# Redesigning a minibinder against a DUF6455 protein

The target was a DUF6455 domain-containing protein from Paracoccaceae. Its site was a largely helical surface, met by helices 3, 4 and 5 of a 93-residue minibinder.

Target sequence: MIGYVEAPKAWWLTHGMARVAGVSLPRAVTEGWLKRSELARLVSRCQGCACAETCIDWVAHACKDQALPEFCPNKHEIEALAHP

Starting binder: GPRREEAVRRFVRLRRELGRSDEDPQELVRLLRENGDLLPPALVAAAADQLIYWSLIRSERDDALERVRAIRRAKARYENVSLAEFFRYAFAQ

This is the structural model for those sequences.
Amino acid sequence: MIGYVEAPKAWWLTHGMARVAGVSLPRAVTEGWLKRSELARLVSRCQGCACAETCIDWVAHACKDQALPEFCPNKHEIEALAHP
Amino acid sequence: GPRREEAVRRFVRLRRELGRSDEDPQELVRLLRENGDLLPPALVAAAADQLIYWSLIRSERDDALERVRAIRRAKARYENVSLAEFFRYAFAQ
Repeated sequence: MIGYVEAPKAWWLTHGMARVAGVSLPRAVTEGWLKRSELARLVSRCQGCACAETCIDWVAHACKDQALPEFCPNKHEIEALAHP
Repeated sequence: GPRREEAVRRFVRLRRELGRSDEDPQELVRLLRENGDLLPPALVAAAADQLIYWSLIRSERDDALERVRAIRRAKARYENVSLAEFFRYAFAQ
């Protein structure tokens, strides 16, 4: 069932975390605030994260515009994009 | 209805193909344009974000950012889909 979602979990979690912080990562890239290489780095950092199950549960229950959790390796970079 | 079920089946099939190919997923884009109103909003959001992933991370096309802008415009009415429902479609399949 899950094996055919070929965008990696890291993409969905990185994107979901950004949405919680009120940040659209695709918009940040198209408007020039974030390079494609920098986006790839955020996703890569998430791929190395051991907290995926905790992250999925946290994002599923989070309120919009909420502070990101300390376990997220992308917390500071994502939150910086919320204050352009 | 049968059109909605057909659209969902096409979406599942085409998303599977997206994960196996570096080529632009034209059939999935057409599915969203033609049948977007028939699909659950969370499914549309997940499909659009799959295409956005492909365009931003995997695509080497010169027009990748313009394609992302077009996909985001096509998805705009679905941006208020709950994160829980969105993740249900993103991970449950």

Each mutant was made from, and compared with, the incumbent, the best design so far. All structures and shifts in binding were computed rather than measured.

## 1. Q50I+F91E

Binder Q50 (helix 3) touched target W12, and F91 (helix 5) lay against target K9, W12, L13 and I56. If these changes were made, binding would probably be compromised. No reliable pose emerged. A charge among nonpolar side chains may have been costly, though neither change was isolated.

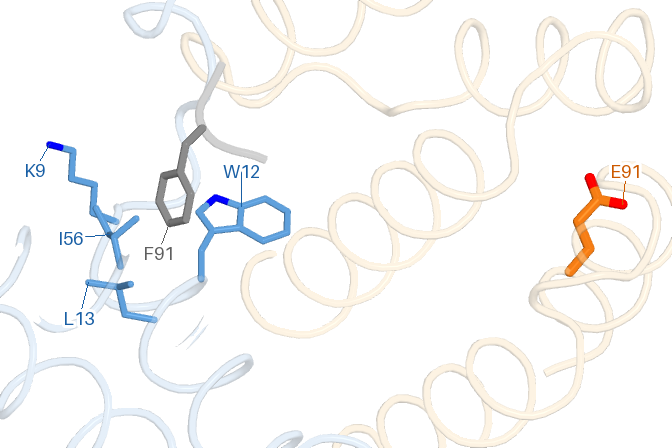
F91E overlaid on the earlier pose, with the old side chain gray, the new orange, and target K9, W12, L13 and I56 blue. These views use one predicted model apiece and draw its polar contacts as dashes; a bond that most other predictions lack is treated as absent in the text.

## 2. A90V

Binder A90 (helix 5) rested on target W12. Prediction for A90V against the target: unfavorable. The binder could not be placed with confidence, suggesting too little room for a branched side chain.

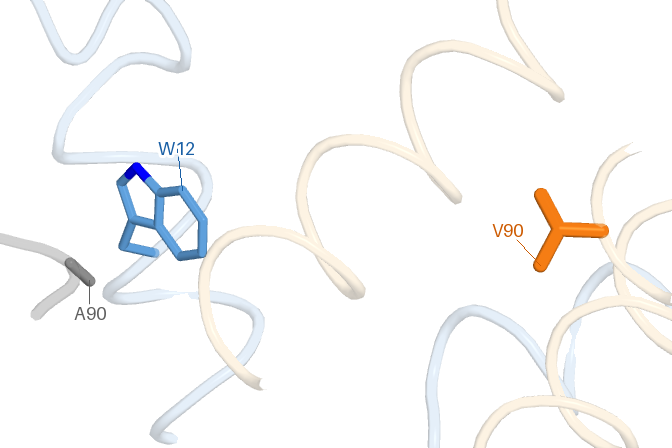
A90V overlaid on the earlier pose, beside target W12.

## 3. R20L+L65Y+L83F

Binder R20 (loop) grazed target Y4, L65 (helix 4) grazed target V29, T30 and R36, and L83 (helix 5) met target R19. Probably, the changes left the binder binding less tightly. Its placement became uncertain, obscuring the cause.

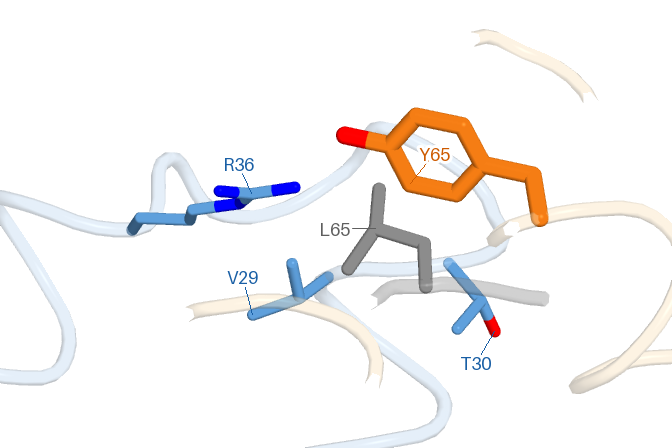
L65Y with target V29, T30 and R36.

## 4. R72E+L83Q+F87Y

Binder R72 (helix 4) touched target R27, L83 touched target R19, and F87 (helix 5) covered target W12, G16 and V59. The trio likely favored complex formation and became the incumbent.

E72 now lay against target P26. Q83 hydrogen-bonded to the target backbone at V59, and Y87 did so at W12 and G16. These bonds and relief of arginine–arginine repulsion could each have helped.

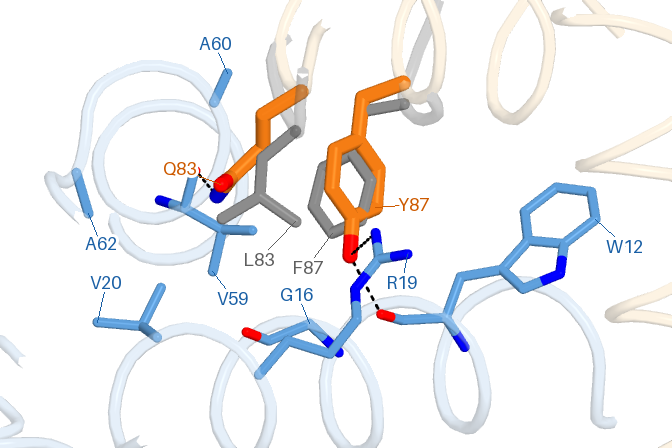
F87Y and L83Q with target W12, G16, R19 and V59.

## 5. R61Y

Binder R61, in a loop, had no lasting target contact. Against the incumbent, R61Y was logged as far worse in predicted binding. No dependable pose resulted, which the contacts did not explain.

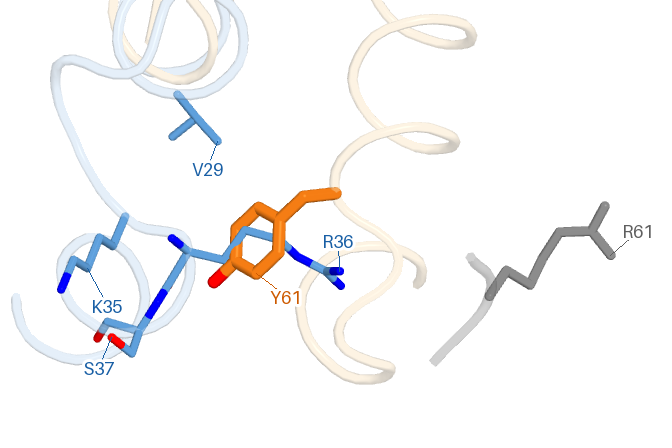
R61Y overlaid on the earlier pose, near target V29, K35, R36 and S37.

## 6. Y53I

Binder Y53 (helix 3) sat against target A7 and W11. With Y53I, binding would probably be compromised. I53 touched target W11 and H15. Binder D49 gained a salt bridge to target R19 but lost its backbone hydrogen bond to target W11, hinting that helix 3 had shifted.

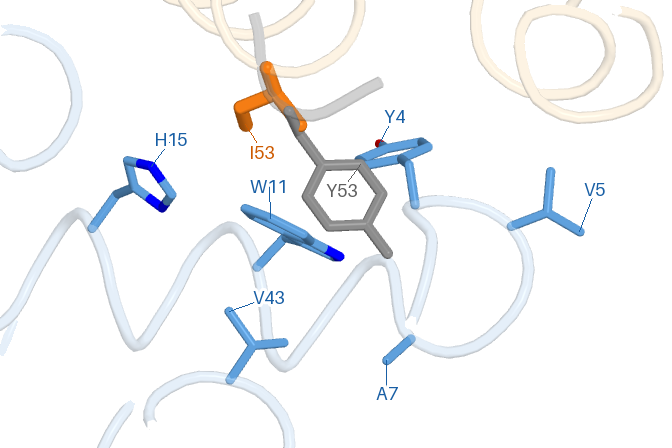
Y53I with target A7, W11 and H15.

## 7. R15M+R69F+F91R

Binder R15 (helix 1) touched target W12, R69 (helix 4) hydrogen-bonded to the backbone of target T30, and F91 covered the patch around target W12. Predicted effect on binding: strongly unfavorable. No clear pose remained, perhaps because both a hydrogen-bond donor and a packing ring were removed.

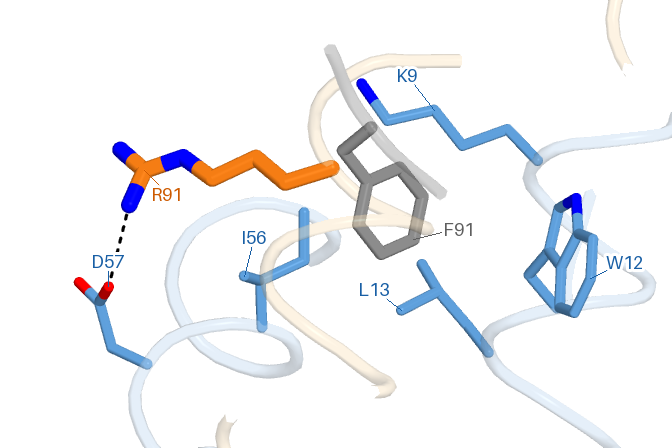
F91R with target K9, W12, L13 and I56.

## 8. R15G+D49W+L56W

Binder R15 touched target W12. In helix 3, the backbones of D49 and L56 hydrogen-bonded to target W11 and R36 respectively, and L56 nestled among target P26, V29 and L39. Probably, this mutant bound far less tightly. It could not be positioned reliably; two tryptophans may have overcrowded the interface.

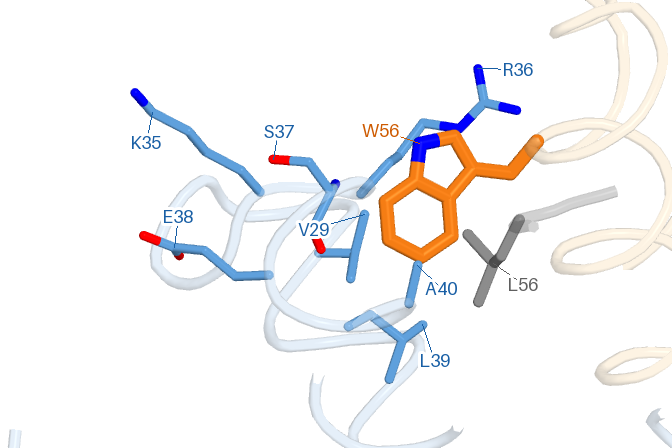
L56W overlaid on the earlier pose, near target V29, R36 and L39.

## 9. F86Y

Binder F86 (helix 5) only brushed target R19. F86Y likely favored complex formation and was kept. Y86 settled against target W12, and binder K75 no longer sat near the like-charged target R19. Better packing and less repulsion were plausible reasons.

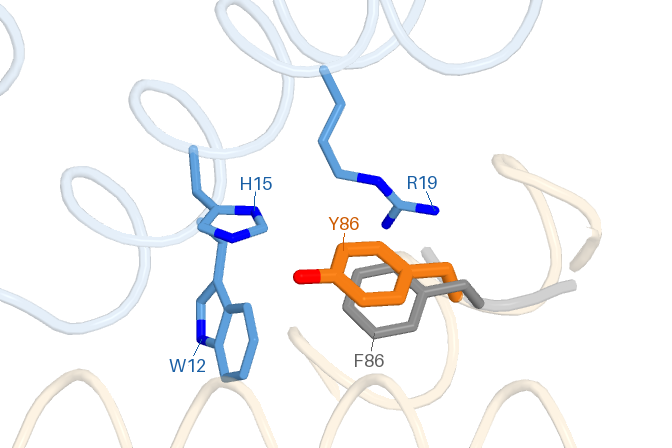
F86Y with target W12, H15 and R19.

## 10. D49Y+Y53I+Q83I

Binder D49 contacted target W11 and W12, Y53 touched target W11, and Q83 skimmed target R19, V59 and A60. Versus the incumbent, the prediction read far worse. All three new residues made contacts, but binder Q50, I52 and I57 lost their packing against target W12, W11 and L39 respectively. Helix 3 may have been displaced.

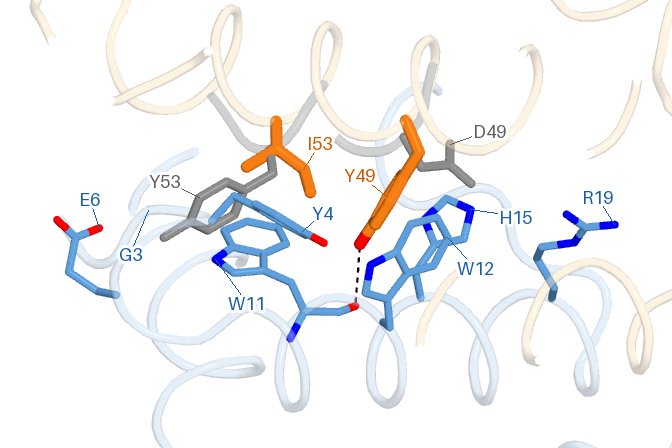
D49Y and Y53I with target Y4, W11, W12 and H15.

## 11. R15T+Y53R+S55T

Binder R15 now lacked steady contact, Y53 touched target W11, and the backbone of S55 (helix 3) hydrogen-bonded to target R36. Were these changes made, binding would probably suffer. The replacements kept those contacts, but binder I52 parted from target W11. Arginine may have substituted poorly for the ring.

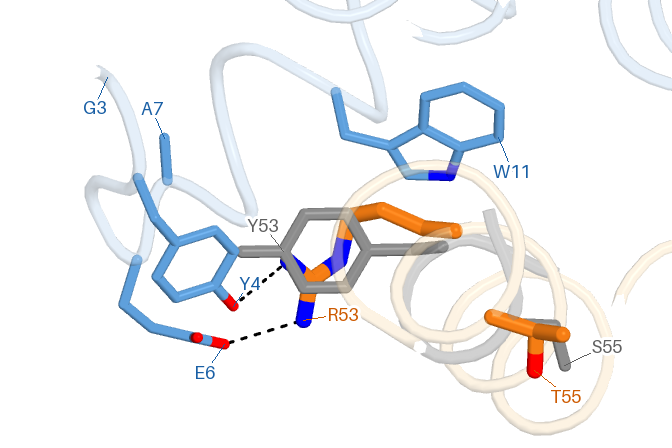
Y53R and S55T with target Y4, E6, A7 and W11.

## 12. V12L+P25V+R58E

Binder V12, P25 and R58, in helices 1, 2 and 3, had no persistent target contacts. Predicted effect on binding: favorable. All three changes were carried forward.

E58 reached target V5. The backbone of binder V81 gained a hydrogen bond to target R19, and Q83 bonded to the target backbone at G16 and V59. These distant gains suggested an indirect effect that no single change could claim.

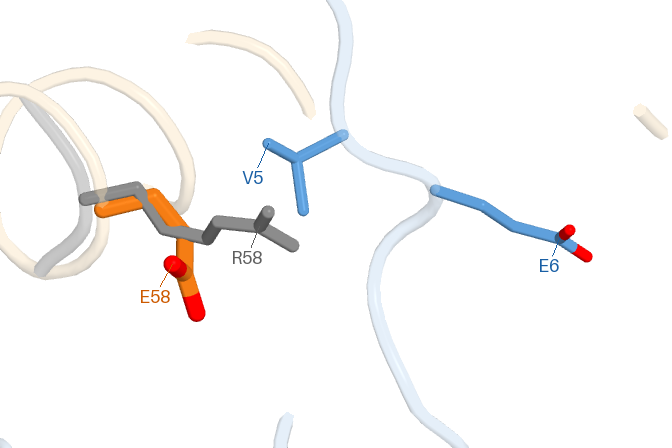
R58E with target V5 and E6.

## 13. Y53F

Binder Y53 lay against target V5, A7, P8 and W11. Probably, Y53F left the binder holding less tightly. F53 touched target W11, H15 and L39 instead, and binder D49 lost its backbone bond to target W11. The hydroxyl may have helped position the ring, although no hydrogen bond from it was seen.

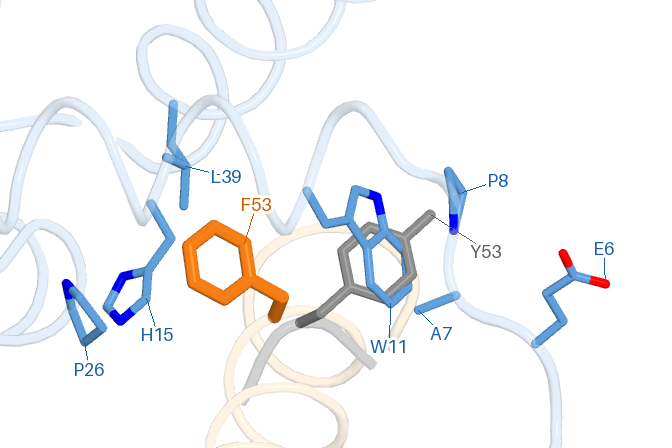
Y53F with target A7, P8, W11, H15 and L39.

## 14. Q83S+Y86F+Q93A

Binder Q83 hydrogen-bonded to target G16, R19 and V59, Y86 touched target W12 and R19, and the terminal Q93 touched target E6. The combination likely disfavored complex formation strongly. S83 and A93 made only glancing contact, F86 lost target R19, and binder V81 and A84 lost backbone bonds to the target. Serine was presumably too short to replace glutamine.

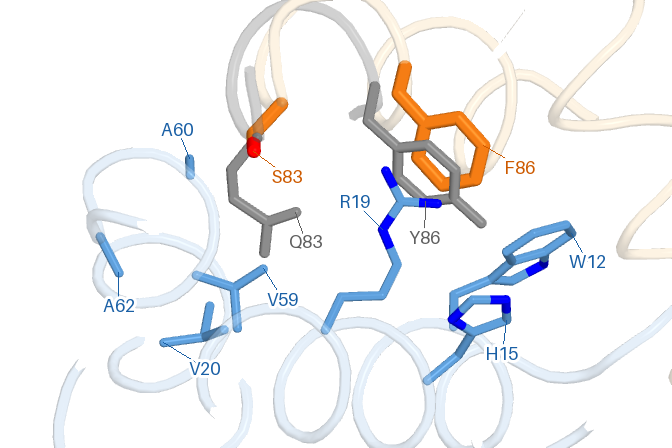
Q83S and Y86F with target W12, R19, V59 and A60.

## 15. Y53F+Q83P

Binder Y53 touched target V5, A7, P8 and W11, while Q83 bonded to target G16, R19 and V59. Against the incumbent, predicted binding was logged as worse. F53 retained most of its packing, but P83 merely brushed target A60. Losing glutamine's hydrogen bonds may have contributed, though Y53F alone had also fared worse.

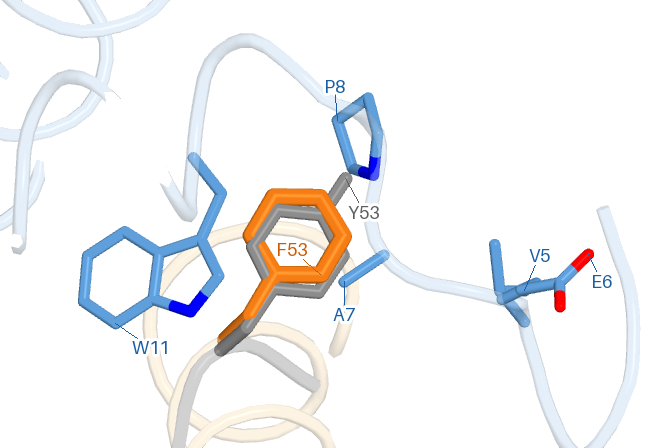
Y53F with target V5, A7, P8 and W11.

## 16. R33E+S55L

Binder R33 (helix 2) had no stable target contact, and the S55 backbone bonded to target R36. If both changes were made, binding would probably improve, so this mutant became the incumbent. L55 kept the bond, and binder Q50 gained contact with target E6. The contacts explained little; leucine may have steadied helix 3.

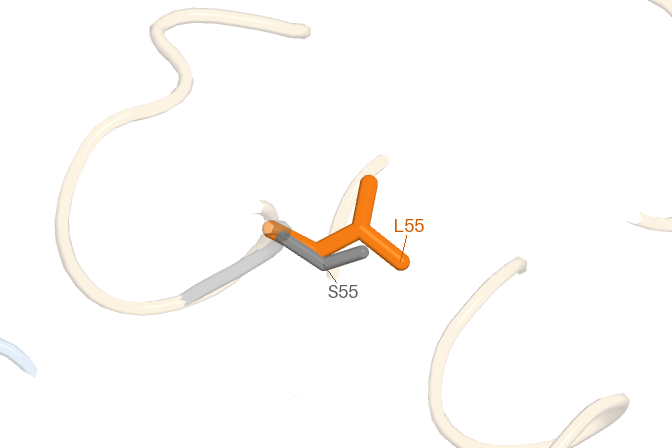
S55L, with no target residue near enough to draw.

## 17. R15M+E58R+E72R

Binder R15 and E58 lacked steady contacts here, while E72 touched target P26 and formed a salt bridge with target R27. Prediction against the target: unfavorable. R58 reached target V5, but binder Q50 lost its contacts with target V5 and E6. R72 lay against target P26 and R27, plausibly trading attraction for repulsion.

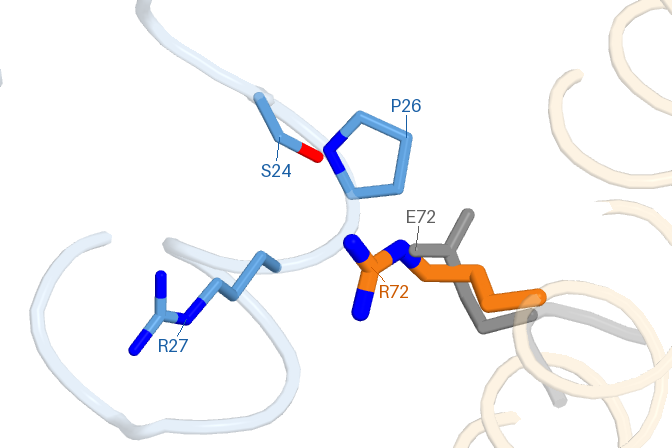
E72R with target S24, P26 and R27.

## 18. L18F

Binder L18, in a loop, made no regular target contact. Probably, L18F left the binder binding less tightly. F18 grazed target Y4, while binder W54 lost that partner and D49 and Q50 also lost packing. The added ring may have competed with W54.

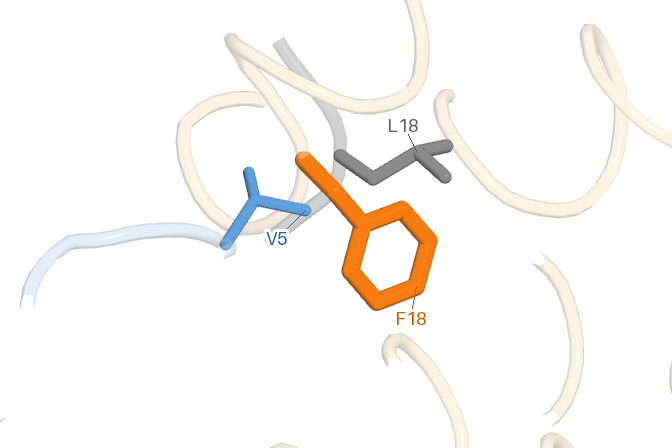
L18F near target V5.

## The resulting design

Mutant 16 was the best overall, with a confidently modelled interface and far better predicted binding than the start. It carried V12L+P25V+R33E+S55L+R58E+R72E+L83Q+F86Y+F87Y.

Final binder: GPRREEAVRRFLRLRRELGRSDEDVQELVRLLEENGDLLPPALVAAAADQLIYWLLIESERDDALERVRAIERAKARYENVSQAEYYRYAFAQ

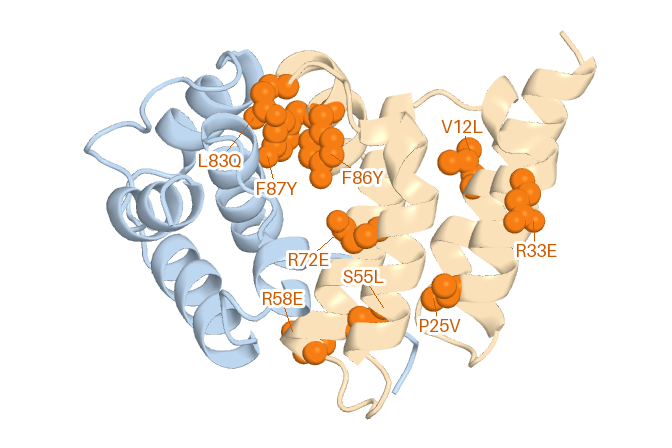
The final complex, with the target pale blue, the binder pale orange and side chains that differ from the start as orange spheres.

## What this target wants

On binder helix 5, the predictions favored aromatic side chains around target W12 (binder Y86, Y87 and F91) and a small alanine at 90. They also favored polar groups able to reach the target's backbone, as in Q83 and Y87, although those arrived together.

On helix 3, tyrosine at 53 was preferred to isoleucine or phenylalanine beside target W11. Aliphatic I52, L56 and I57 covered target P26, V29, L39 and V43, while the binder's backbone hydrogen-bonded to target W11 and R36. On helix 4, the favored design paired R69 with the backbone of target T30, and an acidic E72 with target R27.

The predictions disfavored mutants with charge at binder position 91, bulky rings at 49 or 56, a return to arginine at 72, or loss of glutamine at 83, all tested only in combination. Aromatic replacements at loop positions 18 and 61 were each disfavored alone, so a lack of steady target contact did not make a position safe to change.